Side-chain changes in an antibody Fv modelled against dethiobiotin synthetase

The target is dethiobiotin synthetase from Cyanobacteriota, possibly a single domain of it.

Target sequence: MDFDTAHQFLLQQTLSSTDDQRETFIACLRRGKPPLPGQVTSLILALKVLDDGLKDEPVLDRTLLKALLVLIDDSTHLYRQGVAEGVFWPPLLADDLTRLRQSARTIMTGQTN

Starting Fv, numbered sequentially along each chain: VH: QVQLVQSGAEVKKPGSSVKVSCKASGYTISDYILHWVRQAPGQGLEWIGWIYLLRDLTEYNEKFKGKATITADESTNTAYMELSSLRSEDTAVYYCARTSEGRALGYWGQGTLVTVSS VL: DIQMTQSPSTLSASVGDRVTITCRSSQSVTDAFGIKFLEWYQQKPGKAPKLLIYKASSLQSGVPARFSGSGSGTEFTLTISSLQPDDFATYYCFQSFSSPATFGQGTKVEVK

This is the structural model for those sequences.
């Protein structure tokens, strides 16, 4: 996965609107539905590619920041909302969200761990 | 006051079907997840599946896919479970139950005995 | 599927006894945020189950304080601090973490 593909994939999976009929990562969570097979794994890969390509960048694009905030904040909120409603999430989804959140934070801070 | 009132006992022959109703009062049935659970005579509890109309979602225990069909009608505030191709092993009390806190089942119907005998 | 195993299957006790029922899951029922998807239900003959405990340790509204739940990982307990006549019943643990949701086989608490 090259940088441009990773960037486009991240935006597609996190910034789709509520009117979008595509089953993107965030659209699944909004519905209370598990992410599709491979979505989380591909997002983690995309974030790794972006982290490598952005290490020396002093400024991040606003649209990229919105996508990263979806992974840091909105995804956890939607998960907890679903739990409160009684939605059955996949057993490892909370772990996956934690991994996505950490990877997104690494990009925003520029820290290598 | 939340209440779930189920339809009465049924006696069925093998190969037939049955539709059990669960009428909700004190809340709007589409707003909460409603589960179905069964209990064969002298046996423990077994989860069948659930419906959540607000999000247009259903989930079934794989064991009951093709056997049970869970639906609901907002206009009558009633959920239904249909069992097809009945066998003697399907003899059980069938409960509907609504979530109260997250996935916990705080409100239960009185149960419907379905007896399958030749 | 997550298997839920209760022990003992049957327990003989007297009014006033401290009763402890154990539930073991074949795998964790706790998510990465620390939420435990483990419930306890009481059932009397001919009646629907009644929720006692949710999230492993939270007491359901209207349930007497003599009931308590504890546990983590794969091992959970329901405790009745001083058994009352109304407490002779069958108790089920239930995991709602992973589909299919599953009940333990039950523990019958009966008069000694």
């Amino acid at each position: 996965m090259d940088f441009d593909t990773a960037h486009q994939f991240l935006l597609q999976q996190t910034l789709s609107s509520t009117d979008d009929q595509r089953e993107t990562f965030i659209a699944c969570l909004r519905r209370g539905k598990p992410p599709l097979p491979g979505q989380v794994t591909s997002l983690i890969l995309a974030l790794k590619v972006l982290d490598d390509g952005l290490k020396d960048e002093p400024v991040l694009d606003r649209t990229l920041l919105k996508a990263l905030l979806v992974l840091i904040d909105d995804s956890t909120h939607l998960y907890r909302q679903g739990v409160a409603e009684g939605v059955f999430w996949p057993p490892l989804l909370a772990d996956d969200l934690t991994r996505l959140r950490q990877s997104a934070r690494t990009i925003m801070t520029g820290q290598t761990n | 006051q939340v209440q779930l009132v189920q339809s009465g006992a049924e006696v069925k022959k093998p190969g037939s079907s049955v539709k059990v109703s669960c009428k909700a009062s004190g809340y709007t049935i589409s707003d909460y997840i409603l589960h179905w659970v069964r209990q064969a005579p002298g046996q423990g509890l077994e989860w069948i599946g659930w419906i959540y109309l607000l999000r247009d979602l259903t989930e079934y225990n794989e064991k009951f896919k093709g056997k049970a069909t869970i639906t609901a009608d907002e206009s009558t505030n009633t959920a239904y479970m249909e069992l097809s191709s009945l066998r003697s092993e399907d003899t059980a009390v069938y409960y509907c139950a609504r979530t109260s806190e997250g996935r916990a089942l705080g409100y239960w119907g009185q149960g419907t005995l379905v007896t399958v005998s030749s | 599927d997550i298997q839920m195993t209760q022990s003992p299957s049957t327990l003989s006790a007297s009014v006033g006894d401290r009763v402890t029922i154990t539930c073991r899951s074949s795998q964790s029922v706790t998510d990465a945020f620390g939420i435990k998807f483990l419930e306890w239900y009481q059932q009397k003959p001919g009646k629907a189950p009644k929720l006692l405990i949710y999230k492993a340790s939270s007491l359901q509204s209207g349930v007497p304080a003599r009931f308590s739940g504890s546990g983590s990982g794969t091992e959970f307990t329901l405790t009745i601090s001083s058994l009352q006549p109304d407490d002779f019943a069958t108790y089920y643990c239930f995991q709602s973490f992973s589909s299919p949701a599953t009940f333990g086989q039950g523990t019958k608490v009966e008069v000694k």

All structures and binding effects described here are predicted by computation, and none has been measured.

Step 1. Swapping heavy G102Y and light A32I into the starting design, the first template, gives a far weaker predicted binder. In the template, heavy G102 in CDR-H3 makes a backbone-to-backbone hydrogen bond with target A84, while light A32 in CDR-L1 rests against target A94 and D95. The variant cannot be placed with confidence, so its contacts are unknown. Both changes add bulk at close approaches and may cause crowding, but this step cannot separate them.

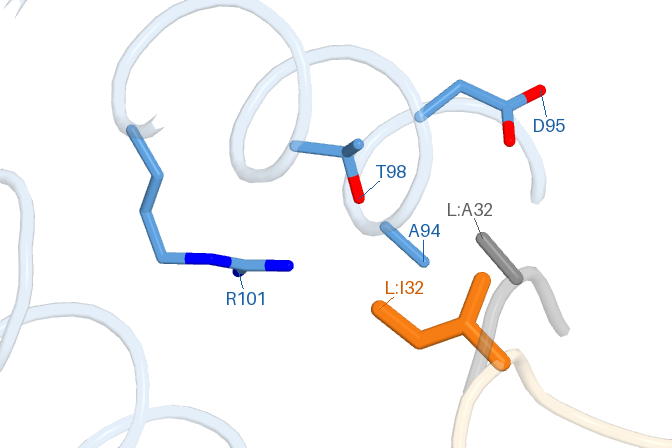
Light A32I beside target A94, D95, T98 and R101, with the old side chain in gray, the new one in orange and target residues in blue. Here and below, any dashes link polar atoms that lie close in one sampled model; only those that persist from model to model count as bonds in the text.

Step 2. The predicted grip of the heavy D56Q, light F97L variant is looser than the template's. Heavy D56 in CDR-H2 only grazes target R31, whereas light F97 in CDR-L3 lies against target P91. No reliable complex emerges. Aromatic rings pair well with proline, so losing the ring could matter, as could removing a negative charge near an arginine.

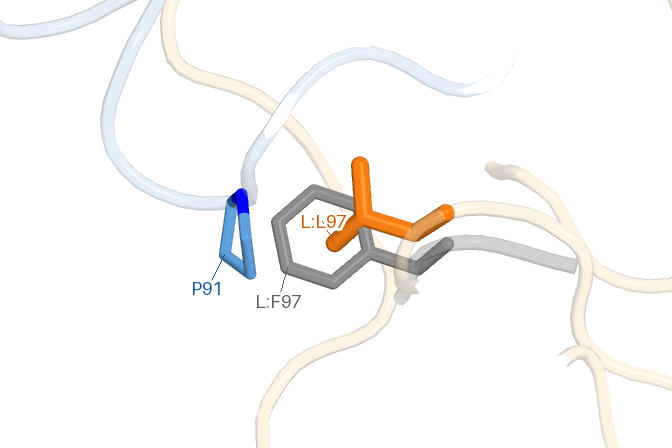
Light F97L with target P91.

Step 3. With heavy R55H and light F37L installed, the binder is expected to prove far inferior. Heavy R55 in CDR-H2 forms a salt bridge with target E85 and a hydrogen bond to the backbone of target R30. Light F37 in CDR-L1 covers target V83. The variant's position is uncertain, but histidine lacks arginine's reach and dependable charge, and leucine offers less surface than phenylalanine. Either could be responsible.

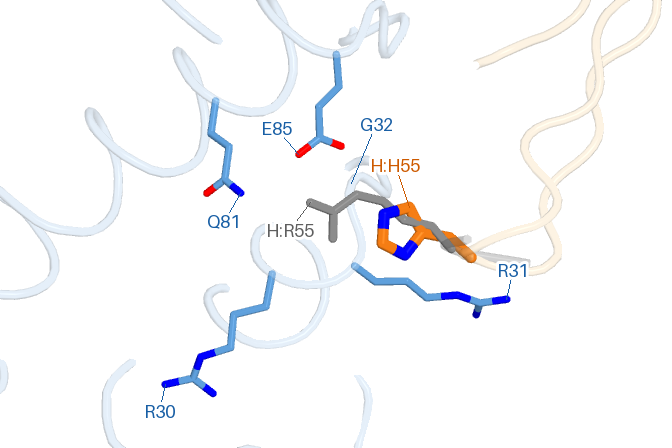
Heavy R55H, laid onto the earlier design's pose, with target R30, R31, G32, Q81 and E85.

Step 4. Light D31G probably makes a far worse binder, according to the prediction. This CDR-L1 aspartate hydrogen-bonds to target Y79 and sits against both that residue and target A94. The glycine variant has no dependable binding mode. Removing the side chain presumably forfeits these interactions and may also make the loop more flexible.

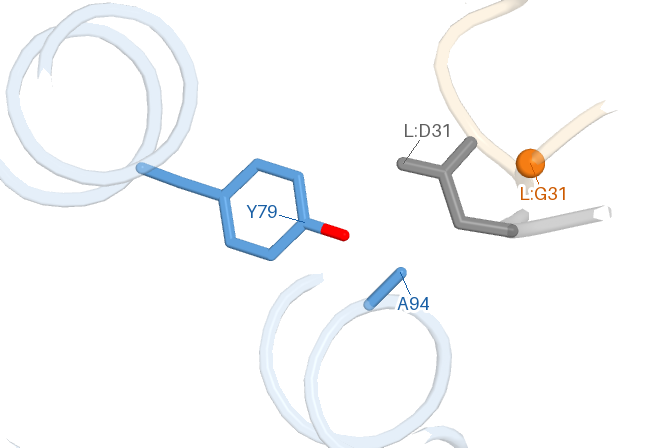
Light D31G with target Y79 and A94.

Step 5. Swapping in light A32I alone leaves a weaker predicted binder. The snug placement of alanine against target A94 and D95 gives way to an uncertain complex, suggesting that this helix leaves little room for a branched side chain. The loss is smaller than in step 1, which implies that heavy G102Y adds a penalty there.

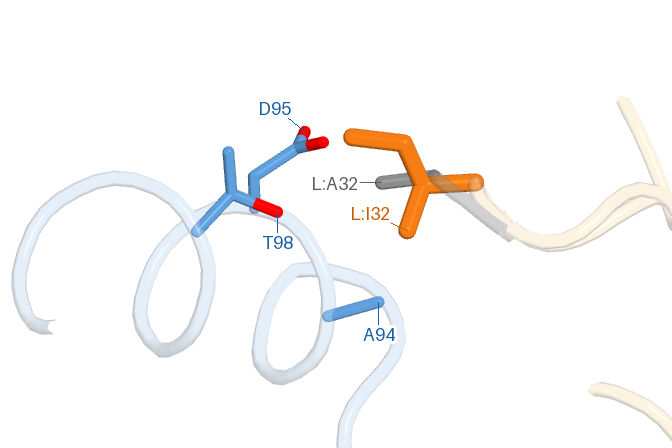
Light A32I with target A94, D95 and T98.

Step 6. The light I35M, light A101W variant has a far looser computed grip. Light I35 in CDR-L1 merely brushes target V83, and light A101 in CDR-L3 meets target F88. No trustworthy arrangement is found. Target F88 is already surrounded by heavy H35, W50 and R103 and light S96, so tryptophan may not fit, although an effect of the methionine cannot be excluded.

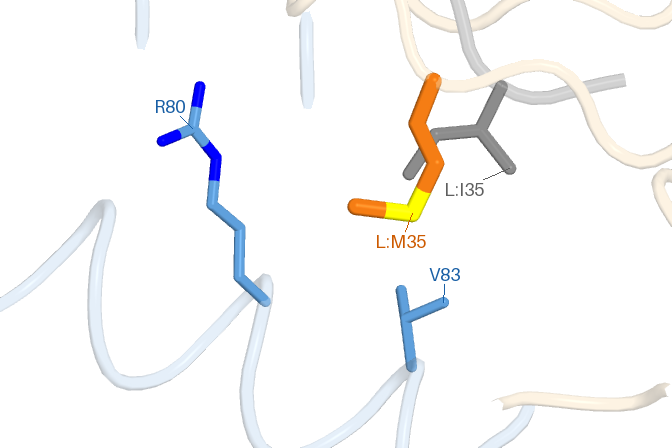
Light I35M with target R80 and V83.

Step 7. With light F37Y installed, the model predicts a far inferior binder. The template's phenylalanine contacts target V83, while the variant cannot be confidently positioned. The only addition is a hydroxyl, which may be crowded or lack a polar partner. Together with step 3, this is consistent with a site that prefers a plain aromatic ring.

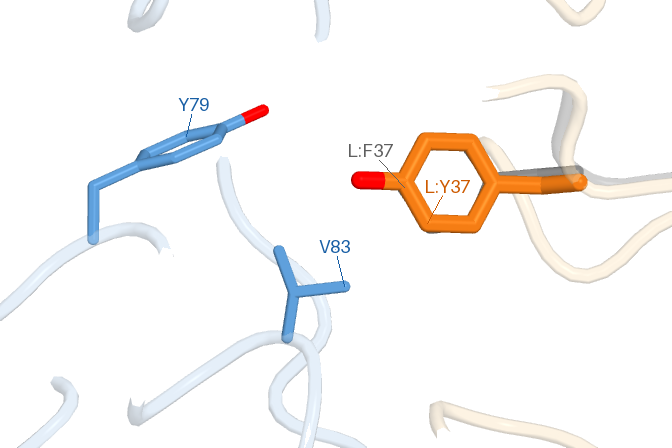
Light F37Y with target Y79 and V83.

Step 8. Heavy I33T with heavy R103Y is predicted to bind far worse. Heavy I33 in CDR-H1 touches target G86. Heavy R103 in CDR-H3 runs along target G86 and F88 and hydrogen-bonds to the backbone of target V87. The variant's contacts are unresolved. A rigid tyrosine is unlikely to reproduce arginine's flexible reach to this loop, but the changes are not separated here.

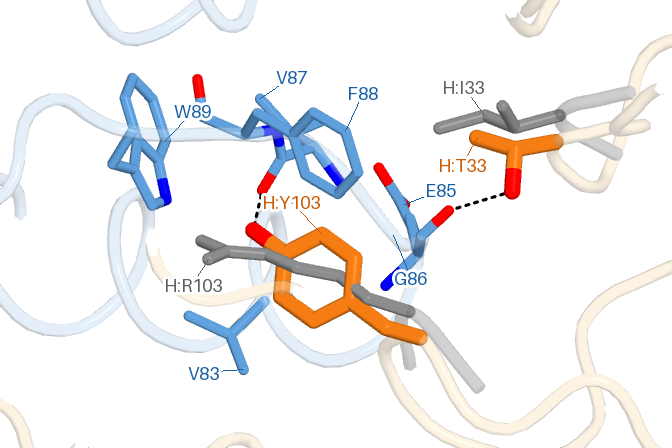
Heavy R103Y and heavy I33T with target V83, E85, G86, V87, F88 and W89.

Step 9. Swapping in heavy L57T and heavy G102I yields a far weaker binder in the computation. Heavy L57 in CDR-H2 leans on target G32, and heavy G102 supplies the backbone bond to target A84. No convincing complex forms. Both variants that enlarge heavy G102 fare badly, as expected if that bond needs glycine's close approach, though each carries a second change.

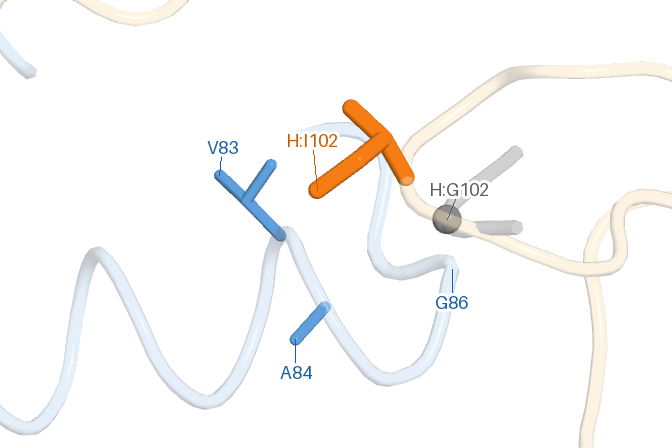
Heavy G102I with target V83, A84 and G86.

Step 10. The light I35E variant's predicted grip is tighter, and it becomes the template. Where isoleucine scarcely reaches target V83, glutamate settles against it, although heavy Y52 loses its packing on target E85. The longer side chain may lay its methylenes on the valine while leaving its charge in solvent. Methionine is also long, but its result in step 6 is confounded by the tryptophan.

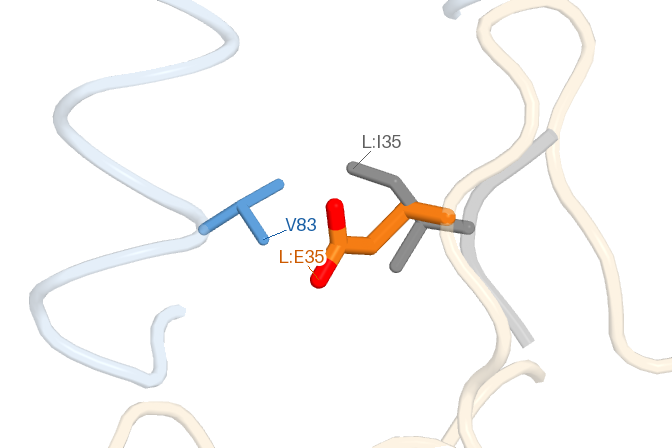
Light I35E with target V83.

Step 11. With heavy L57G installed, the binder is expected to be inferior. Leucine's contact with target G32 is replaced by a glancing one with target K33. Heavy D56 gains a backbone hydrogen bond to target K33, but heavy I33 and Y52 both lose their packing on target V87. The leucine thus appears to support neighbouring contacts, which the new bond does not make up for.

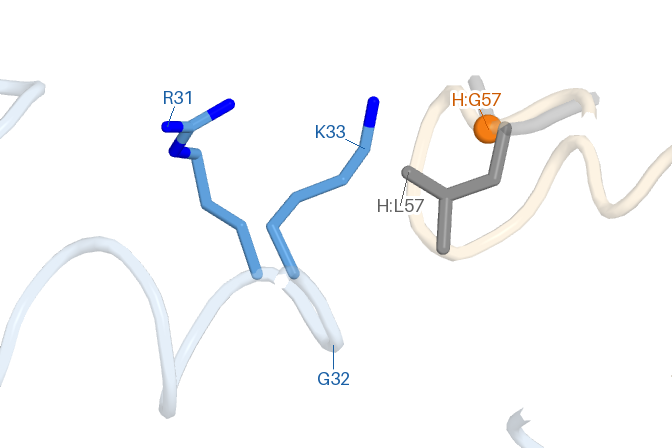
Heavy L57G with target R31, G32 and K33.

Step 12. Heavy L34I with heavy T99N probably makes a better binder, by prediction, and both changes enter the template. Heavy T99 in CDR-H3 hardly meets target E85, whereas asparagine hydrogen-bonds to its backbone. Heavy position 34 in CDR-H1 has no persistent target contact before or after. Packing is lost between heavy I33 and target V87, and between light S96 and target F88. The amide's new bond is a plausible source of the gain, but an indirect contribution from the isoleucine remains possible.

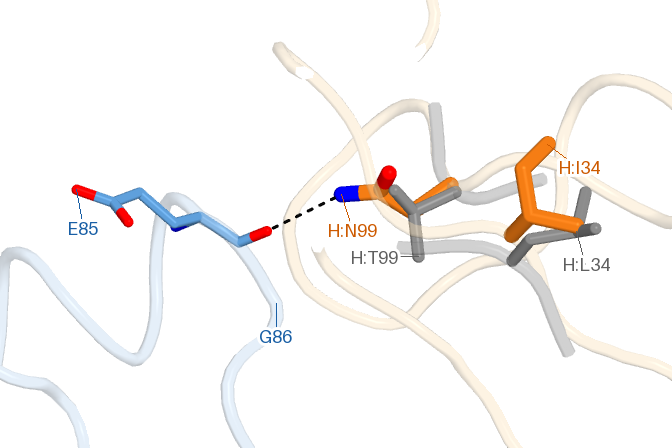
Heavy T99N and heavy L34I with target E85 and G86.

Step 13. Swapping in heavy I33T and light S98A produces a stronger predicted binder, and both are carried forward. Threonine keeps the contact with target G86. In CDR-L3, light S98 only skims target F88 and P91, while alanine packs against the proline, a suitable partner for a methyl group. Heavy H35 loses its packing on target F88. Neither change can be credited alone, but the tolerance of threonine here points to heavy R103Y as the likelier liability in step 8, albeit on a different template.

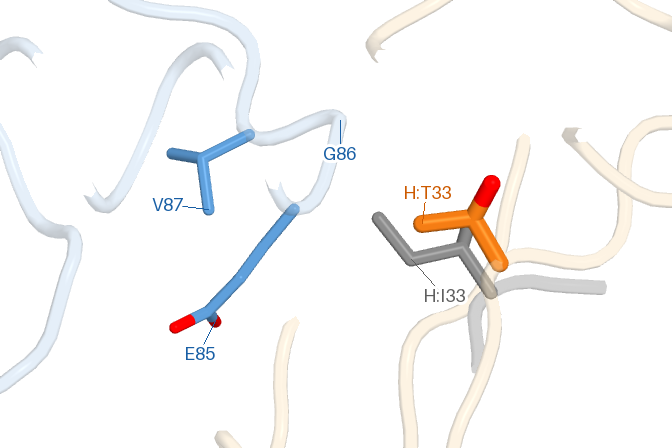
Heavy I33T with target E85, G86 and V87.

Step 14. The heavy R55E, light S99R variant has a looser modelled grip, and the template is kept. Glutamate lies against target R31 but loses arginine's salt bridge with target E85 and its bond to the backbone of target R30. Light R99 in CDR-L3 packs against target F88, which serine only brushes, while heavy Y52 no longer packs on target E85. The charge reversal near target E85 probably outweighs the added packing, although neither change is isolated.

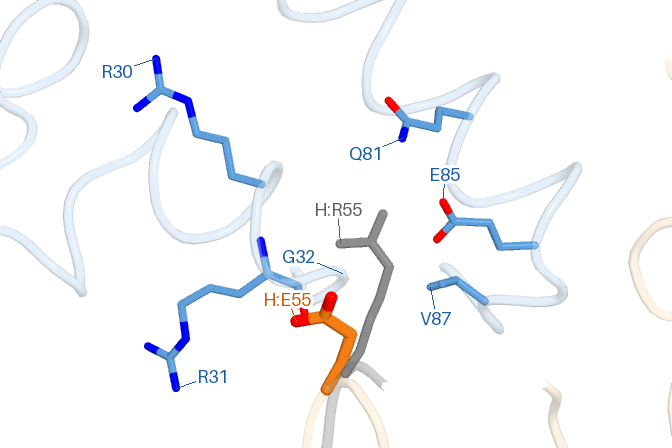
Heavy R55E with target R30, R31, G32, Q81, E85 and V87.

The best design is the template from step 13, carrying heavy I33T, L34I and T99N and light I35E and S98A. It is predicted to bind far better than the starting Fv, with a confidently modelled interface.

Final Fv: VH: QVQLVQSGAEVKKPGSSVKVSCKASGYTISDYTIHWVRQAPGQGLEWIGWIYLLRDLTEYNEKFKGKATITADESTNTAYMELSSLRSEDTAVYYCARNSEGRALGYWGQGTLVTVSS VL: DIQMTQSPSTLSASVGDRVTITCRSSQSVTDAFGEKFLEWYQQKPGKAPKLLIYKASSLQSGVPARFSGSGSGTEFTLTISSLQPDDFATYYCFQSFASPATFGQGTKVEVK

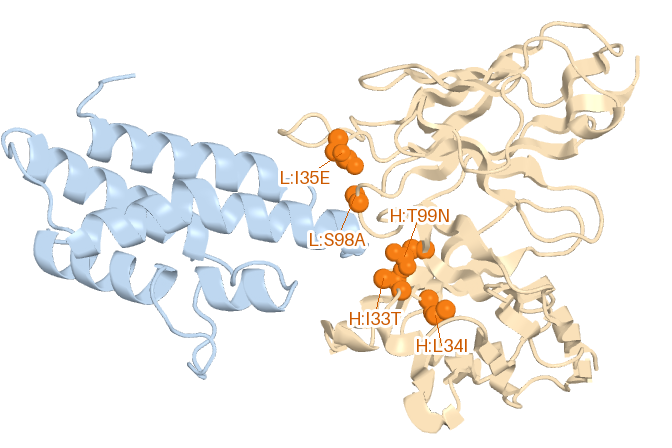
The final complex, with the target in pale blue, the binder in pale orange and side chains that differ from the start as orange spheres.

The predictions favor a binder that grips target A84 through F88, a helix end and the loop after it, largely by hydrogen bonds to the backbone. Glycine at heavy 102, asparagine at heavy 99 and arginine at heavy 103 provide these. The side chain of target E85 pairs with heavy R55 and Y52, while heavy L57 covers target G32, K33 and V87. Heavy W50 and the small light A101 flank target F88, and the nonpolar light F97 and A98 meet target P91.

Along the target helices, the predictions favor aspartate at light 31 for target Y79, alanine at light 32 beside target A94, and phenylalanines at light 33 and 37 against target Y79 and V83 respectively. Glutamate is favored at light 35, although its contact with target V83 is not a steady feature of the final model, so the reason is uncertain. The clearest changes to avoid are glycine at light 31 or heavy 57, isoleucine at light 32 and tyrosine at light 37. Paired changes also argue, less directly, against enlarging heavy 102 or light 101 and against replacing the arginines at heavy 55 and 103.